# Designing a minibinder against a DUF1854 domain-containing protein

The target is a DUF1854 domain-containing protein from a Candidatus Bathyarchaeota archaeon: MPLSDFLKSLNILDPKKVKVFIEEQGNSLKLIIDGKVLSGLIPARPFPITHPEFIIFRDNYGVDVCMIKDYRALDEESRRNLQKILDKLYFIPRIIRIKRIETSGDEFIWDVVTDRGPKTFRTRGRMSVIQVENRVVITDINSNVYEIEDLSNLDAHSISELELTI

The starting design is a minibinder of 85 residues: MKKKKEREEVKSFFFSFKKRMKKLAKEFGLDPEVVEFFMKILQDMFDMFEKGYLTAEEFIEEFLTFLEILERAAKRRKRRKKKKR

The site on the target centers on a loop running from Pro46 to His51 and on the hydrophobic strand residues Phe54, Ile56 and Met67. It also takes in the target's Leu10, Asn11 and Ile12 and its charged Arg58, Asp64 and Lys69. The binder meets this surface mainly with its second and third helices.

All structures and binding effects here are computational predictions, not experimental measurements. Each variant is made from the best design so far, called the working design, and is compared with it.

1. The predicted outcome of M45I is a less stable complex. The binder's Met45, in helix 2, rests against target Phe47. Isoleucine keeps that contact and adds one with target Thr50, but the binder's Glu62 loses its hydrogen bond to the Thr50 backbone. A stiff, β-branched side chain may fit beside this loop less easily than flexible methionine. Met45 stays.

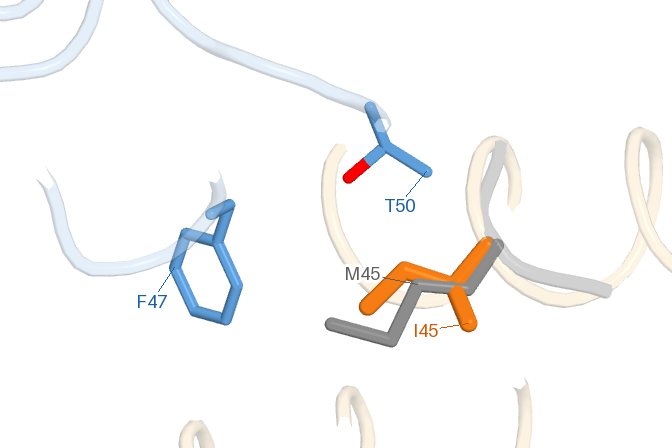
M45I beside target Phe47 and Thr50, with the old side chain in gray, the new one in orange and the target's residues in blue. In every panel, a dashed line is a polar contact in that particular model; a bond that most other predictions lack is treated as absent in the text.

2. The modeled complex suggests that Y53Q tightens binding. Position 53 lies in a binder loop, where neither tyrosine nor glutamine makes lasting contact with the target. The binder settles into a different position, however, and its Met45 now reaches target Thr50. The benefit is probably indirect, arising from how the helices sit on the site. Y53Q enters the working design.

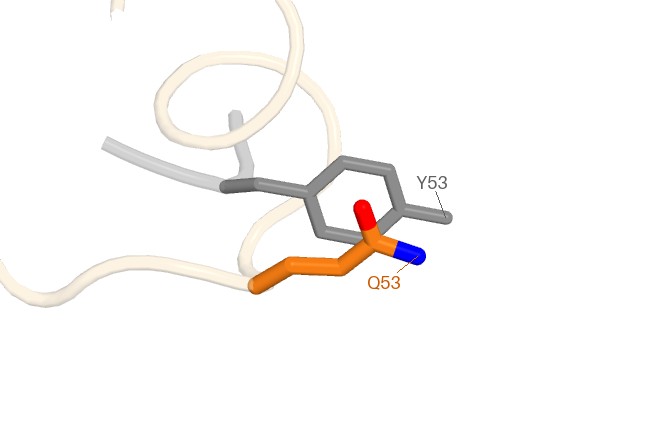
Y53Q, with no target residue near enough to be drawn.

3. With D31N/E58Q, the binder is expected to bind much more tightly. Its loop residue Asp31 has no consistent partner, whereas Asn31 forms a hydrogen bond with target Asn11. In helix 3, Gln58 lies against target Ile49 just as the glutamate does. The binder's Glu33 and Val34 also gain contacts with target Ile12 and Met67, respectively. The new hydrogen bond and the removal of charge beside a hydrophobic residue could both help, but their shares cannot be separated. Both mutations are carried forward.

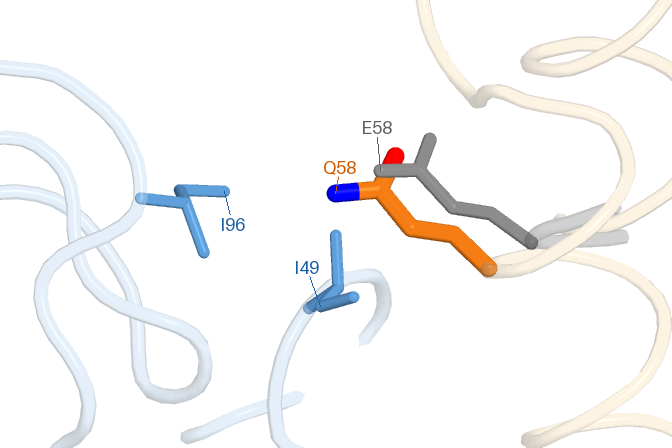
E58Q with target Ile49 and Ile96.

4. T65I/F66A/R77Q is expected to leave binding about as it is. All three positions lie in binder helix 3. Ile65 keeps threonine's contacts with target Pro46 and Phe47, Ala66 still touches Phe47, and position 77 has no regular partner before or after. The binder's Phe38 gains target Phe47, while its Ile41, Leu54 and Ile69 lose target Phe54, Ile49 and Phe47, respectively. The repacking seems to balance out, and the working design is unchanged.

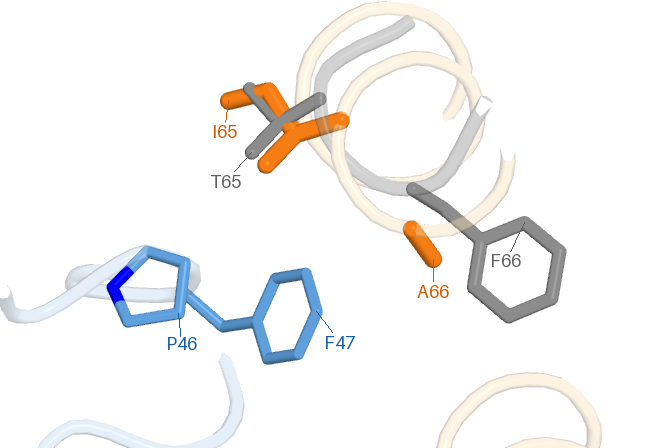
T65I and F66A beside target Pro46 and Phe47.

5. The E62Q variant is predicted to bind far more weakly than the working design. Glu62, in binder helix 3, lies against target Phe47, Ile49 and Thr50, with hydrogen bonds to the backbone of the latter two and to the Thr50 side chain. Glutamine retains those bonds and loses only the packing against Ile49, which seems too little to explain the drop. A likely reason is that a charged carboxylate accepts hydrogen bonds from this loop more strongly than a neutral amide does. Glu62 stays.

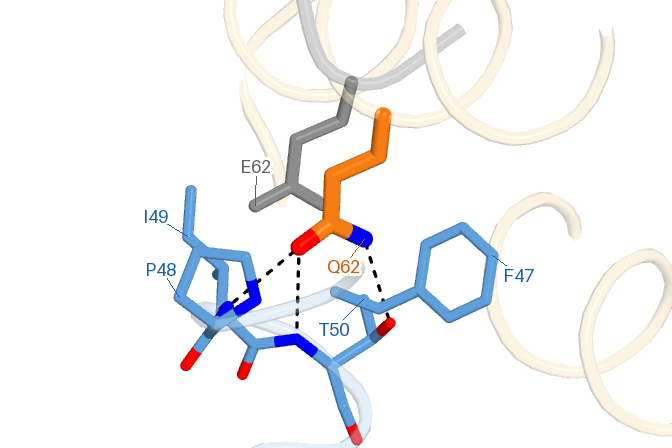
E62Q with target Phe47, Pro48, Ile49 and Thr50.

6. On evaluation, F37H/F38I/R77Q is predicted to bind much more weakly. In binder helix 2, Phe37 covers target Ile12, Phe54 and Lys69, and Phe38 meets target Leu10 and Met67. His37 keeps only Lys69, and Ile38 only Leu10. New contacts from the binder's Gln77 to target Ser9 and from its Val34 to target Leu10 do not make up the difference. Poorer coverage of the hydrophobic patch is a plausible cause, although no single mutation can be blamed. The variant is set aside.

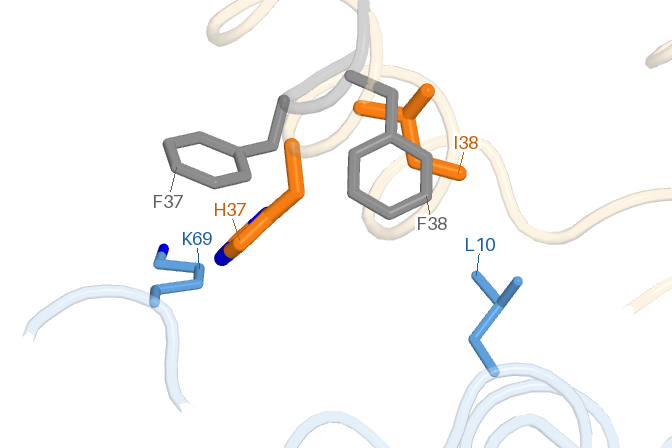
F37H and F38I with target Leu10 and Lys69.

7. The computed outcome of E62R is a greatly destabilized complex. The variant cannot be placed reliably on the target, so its contacts are unknown. Arginine is longer than glutamate, opposite in charge and a hydrogen bond donor, so it is unlikely to reproduce the bonds to target Ile49 and Thr50. As with variant 5, the result points to a need for the carboxylate, and Glu62 is retained.

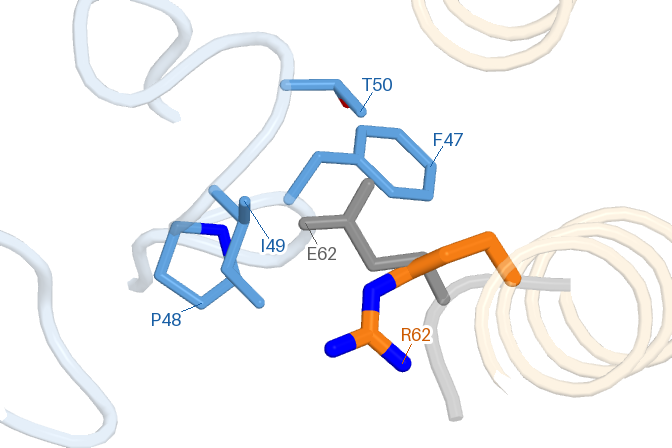
E62R, overlaid on the working design's pose, with target Phe47, Pro48, Ile49 and Thr50.

8. Modeling suggests that F63A/T65I loosens binding considerably. Position 63, in binder helix 3, has no persistent target contact as either residue, and Ile65 still meets target Pro46 and Phe47. The losses appear elsewhere, as the binder's Leu54 leaves target Ile49 and its Ile69 leaves target Phe47. Variant 4 loses these same contacts at no overall cost, so they are not a sufficient explanation. The pair is not adopted.

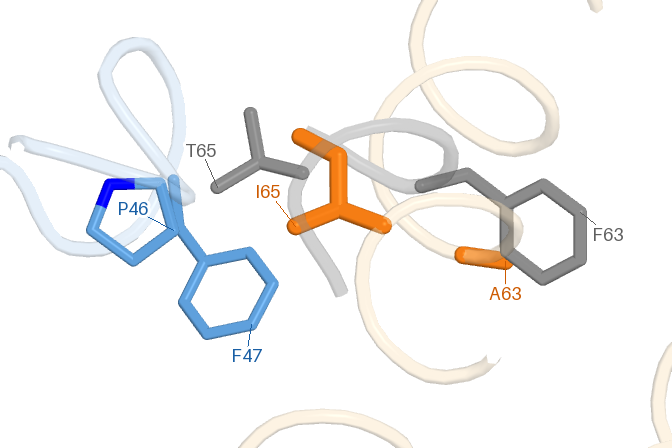
F63A and T65I with target Pro46 and Phe47.

9. With M1G/V10A/F37H, the binder is expected to bind less tightly. Its positions 1, at the chain's start, and 10, in helix 1, do not engage the target before or after mutation. His37 keeps phenylalanine's contacts with target Ile12, Phe54 and Lys69, and the binder's Val34 gains target Asn11. The contacts do not account for the decline, and any of the mutations could contribute. None is kept.

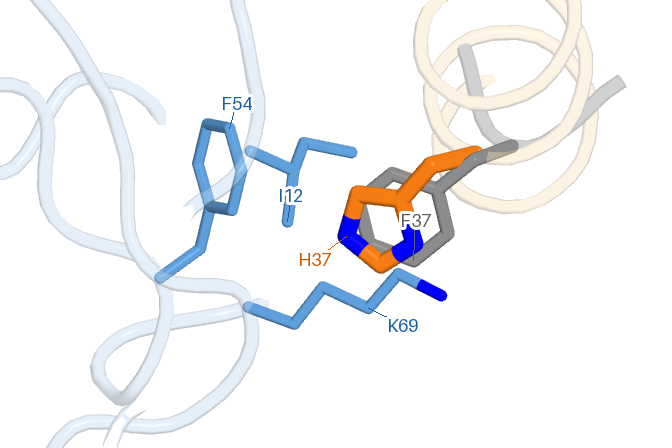
F37H with target Ile12, Phe54 and Lys69.

10. F37A/D44M/M45I is expected to weaken binding severely, and no reliable bound arrangement emerges. The mutations change three contact points along binder helix 2. Alanine removes the ring that covers target Ile12, Phe54 and Lys69, methionine replaces the aspartate that bonds to target His51, and isoleucine repeats the unfavorable change of variant 1 beside target Phe47. Their costs may add up, and the working design stands.

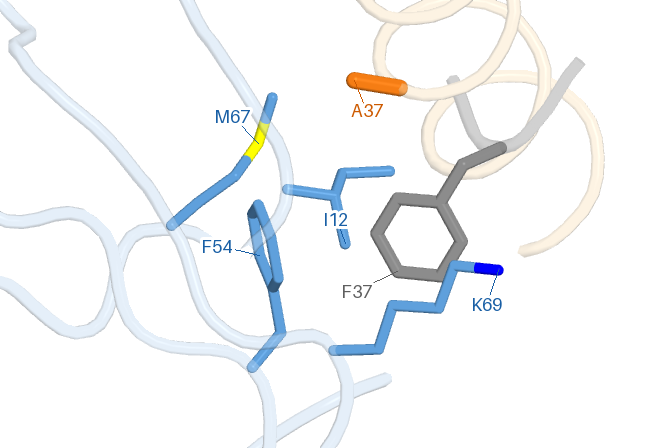
F37A, overlaid on the working design's pose, with target Ile12, Phe54, Met67 and Lys69.

11. The M1G/T65I variant is predicted to show much weaker binding than the working design. The binder's first residue remains without a target partner, and Ile65 touches target Pro46 and Phe47 as Thr65 does. Isoleucine trades threonine's hydroxyl for more hydrocarbon bulk, but nothing in the contacts explains so large an effect or assigns it to either mutation. The variant is dropped.

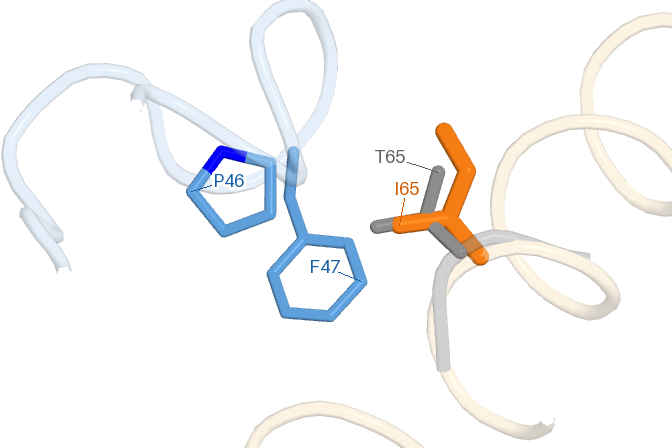
T65I beside target Pro46 and Phe47.

12. On evaluation, T65F is predicted to bind far more weakly. The binder's Thr65 touches both Pro46 and Phe47 of the target, whereas Phe65 keeps only Pro46. The binder shifts on the site, and its Ile69 also loses target Phe47. The aromatic ring is probably too bulky for the space between helix 3 and the target loop. The working design keeps Thr65.

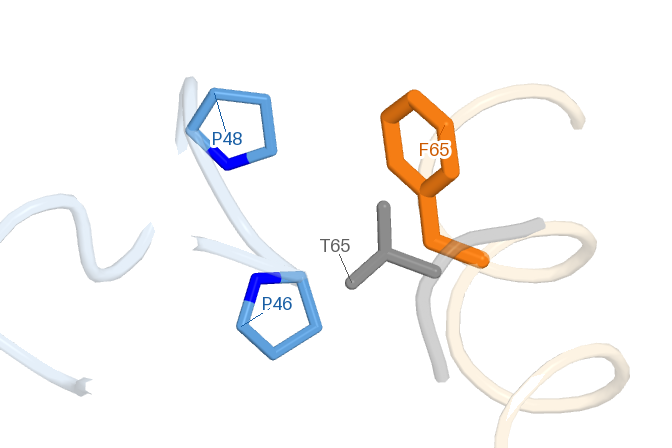
T65F with target Pro46 and Pro48.

13. The predicted outcome of F38Q is a destabilized complex. The binder's Phe38 sits against target Leu10 and Met67, while glutamine only grazes target Phe54 and Met67. These nonpolar side chains offer an amide little in return for the water it must shed, which probably explains the preference for a hydrophobic ring. Phe38 stays.

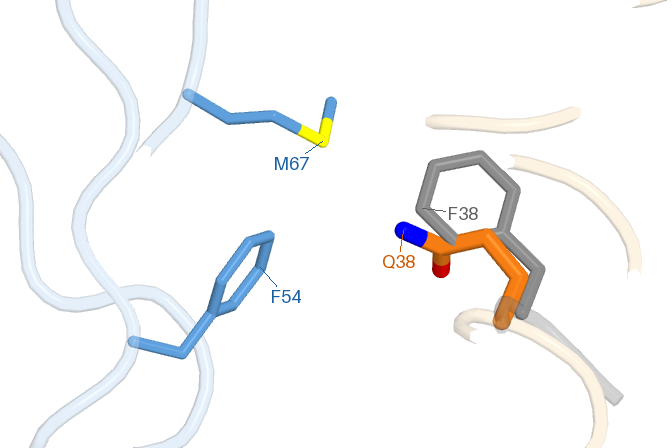
F38Q with target Phe54 and Met67.

14. The modeled complex suggests that I69V loosens binding. Ile69, in binder helix 3, spans target Pro46, Phe47 and Ile56. Valine, one carbon smaller, reaches only Ile56. The binder's Val34 also loses target Met67, although its Arg76 gains a hydrogen bond to the backbone of target Ser9. Isoleucine's extra length appears useful for bridging the target's loop and strand, and it is retained.

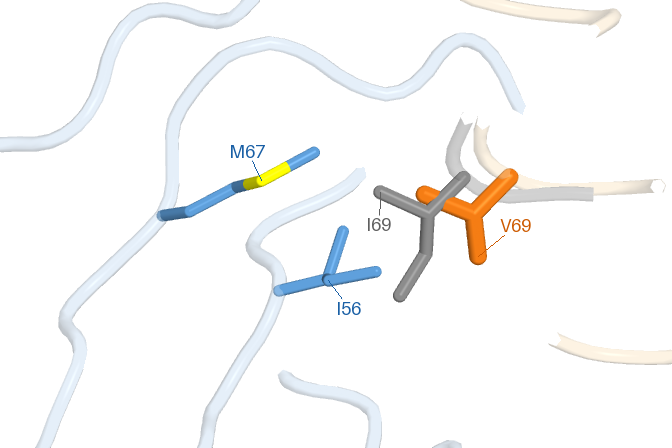
I69V with target Ile56 and Met67.

15. With D44S/E62D/R80I, the binder is expected to bind far less tightly, and its position on the target becomes uncertain. All three original side chains form hydrogen bonds: Asp44 to target His51, Glu62 to target Ile49 and Thr50, and Arg80, in helix 3, to the backbone of target Lys8. Serine and aspartate may be too short to reach their partners, and an isoleucine side chain cannot form such a bond. The individual costs are unknown, and all three mutations are discarded.

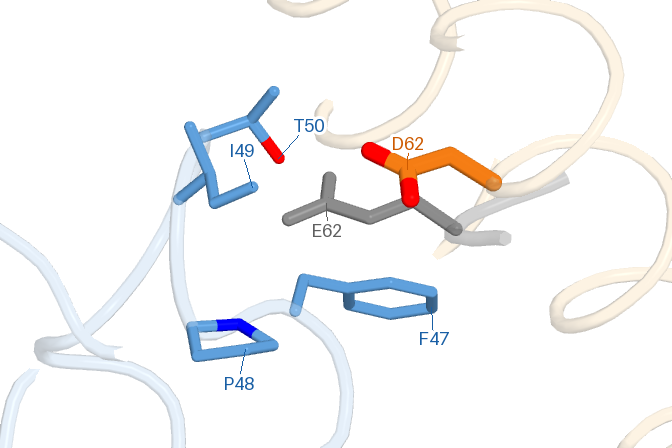
E62D, overlaid on the working design's pose, with target Phe47, Pro48, Ile49 and Thr50.

16. F66P is expected to weaken binding sharply. Proline still touches target Phe47, but the binder moves, and its Ile41, Leu54 and Glu62 lose packing against target Phe54, Ile49 and Thr50, respectively. Alanine is tolerated here in variant 4, so loss of the aromatic ring is unlikely to be the whole cause. Proline lacks a backbone amide hydrogen and probably distorts helix 3. It is not adopted.

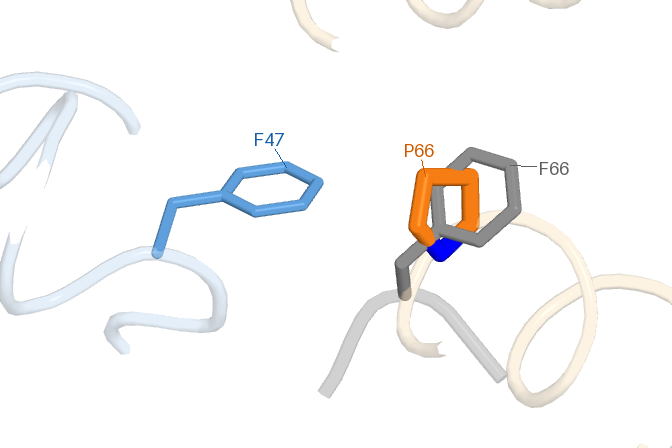
F66P beside target Phe47.

17. The F63A/T65I/F66A variant is predicted to bind more strongly than the working design. In the binder, Ile65 keeps target Pro46 and Phe47, Ala66 keeps Phe47, and position 63 stays out of the interface. The contacts lost in variant 4 are lost again, but the binder's Asn31 gains a hydrogen bond to the backbone of target Leu10, and its Val34 packs against that leucine. This variant differs from the much poorer variant 8 only by F66A, so alanine at 66 helps in this setting. It may leave room for helix 3 to settle with the larger Ile65. All three mutations are carried forward.

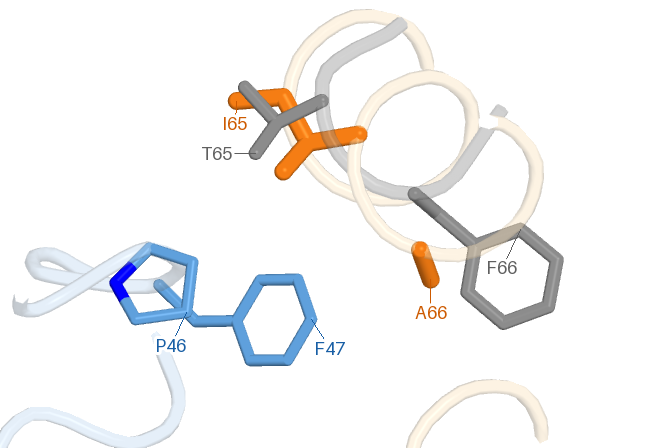
T65I and F66A with target Pro46 and Phe47.

18. Evaluated alone, F37H is predicted to bind about as strongly as the working design. Histidine preserves the contacts with target Ile12, Phe54 and Lys69, and the binder's Ile41 regains target Phe54. Its flat ring apparently can stand in for phenylalanine here. The declines in variants 6 and 9 may therefore stem from the accompanying mutations or from the earlier background. With no clear gain, Phe37 stays.

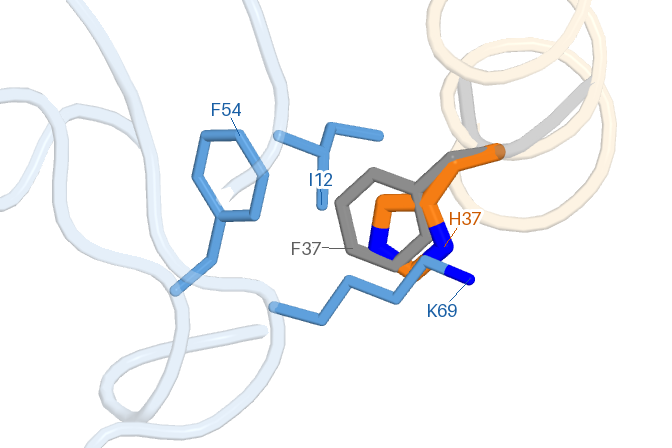
F37H beside target Ile12, Phe54 and Lys69.

The best design overall is variant 17, which carries D31N/Y53Q/E58Q/F63A/T65I/F66A. Its interface is modeled with confidence, and it is predicted to bind far better than the starting design.

Final sequence: MKKKKEREEVKSFFFSFKKRMKKLAKEFGLNPEVVEFFMKILQDMFDMFEKGQLTAEQFIEEALIALEILERAAKRRKRRKKKKR

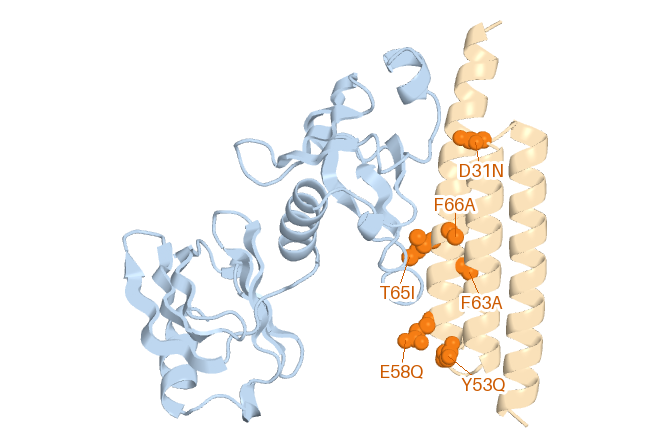
The whole final complex, with the target in pale blue, the binder in pale orange and the side chains that differ from the start as orange spheres.

Against this target, the predictions favor a binder that holds the Pro46 to His51 loop with both hydrogen bonds and nonpolar packing. The clearest preference is for glutamate at binder position 62, bonded to target Ile49 and Thr50. Around it, the binder does better with methionine than isoleucine at 45, and with isoleucine than valine at 69. Its Asp44 and Arg80 bond to target His51 and to the backbone around target Lys8, respectively, although neither is tested alone.

On the neighboring hydrophobic patch, the predictions favor rings: phenylalanine at binder position 38, and phenylalanine or, in the final background, histidine at 37. They also favor the neutral amides Asn31 and Gln58, introduced as a pair, and Gln53 in the binder's loop. The binder's Ala63, Ile65 and Ala66 are best treated as a set, since the variants carrying only part of it bring no gain. The changes to avoid are neutralizing or reversing the charge at 62, placing a polar amide at 38, crowding 65 with an aromatic ring, and putting proline into the helix at 66.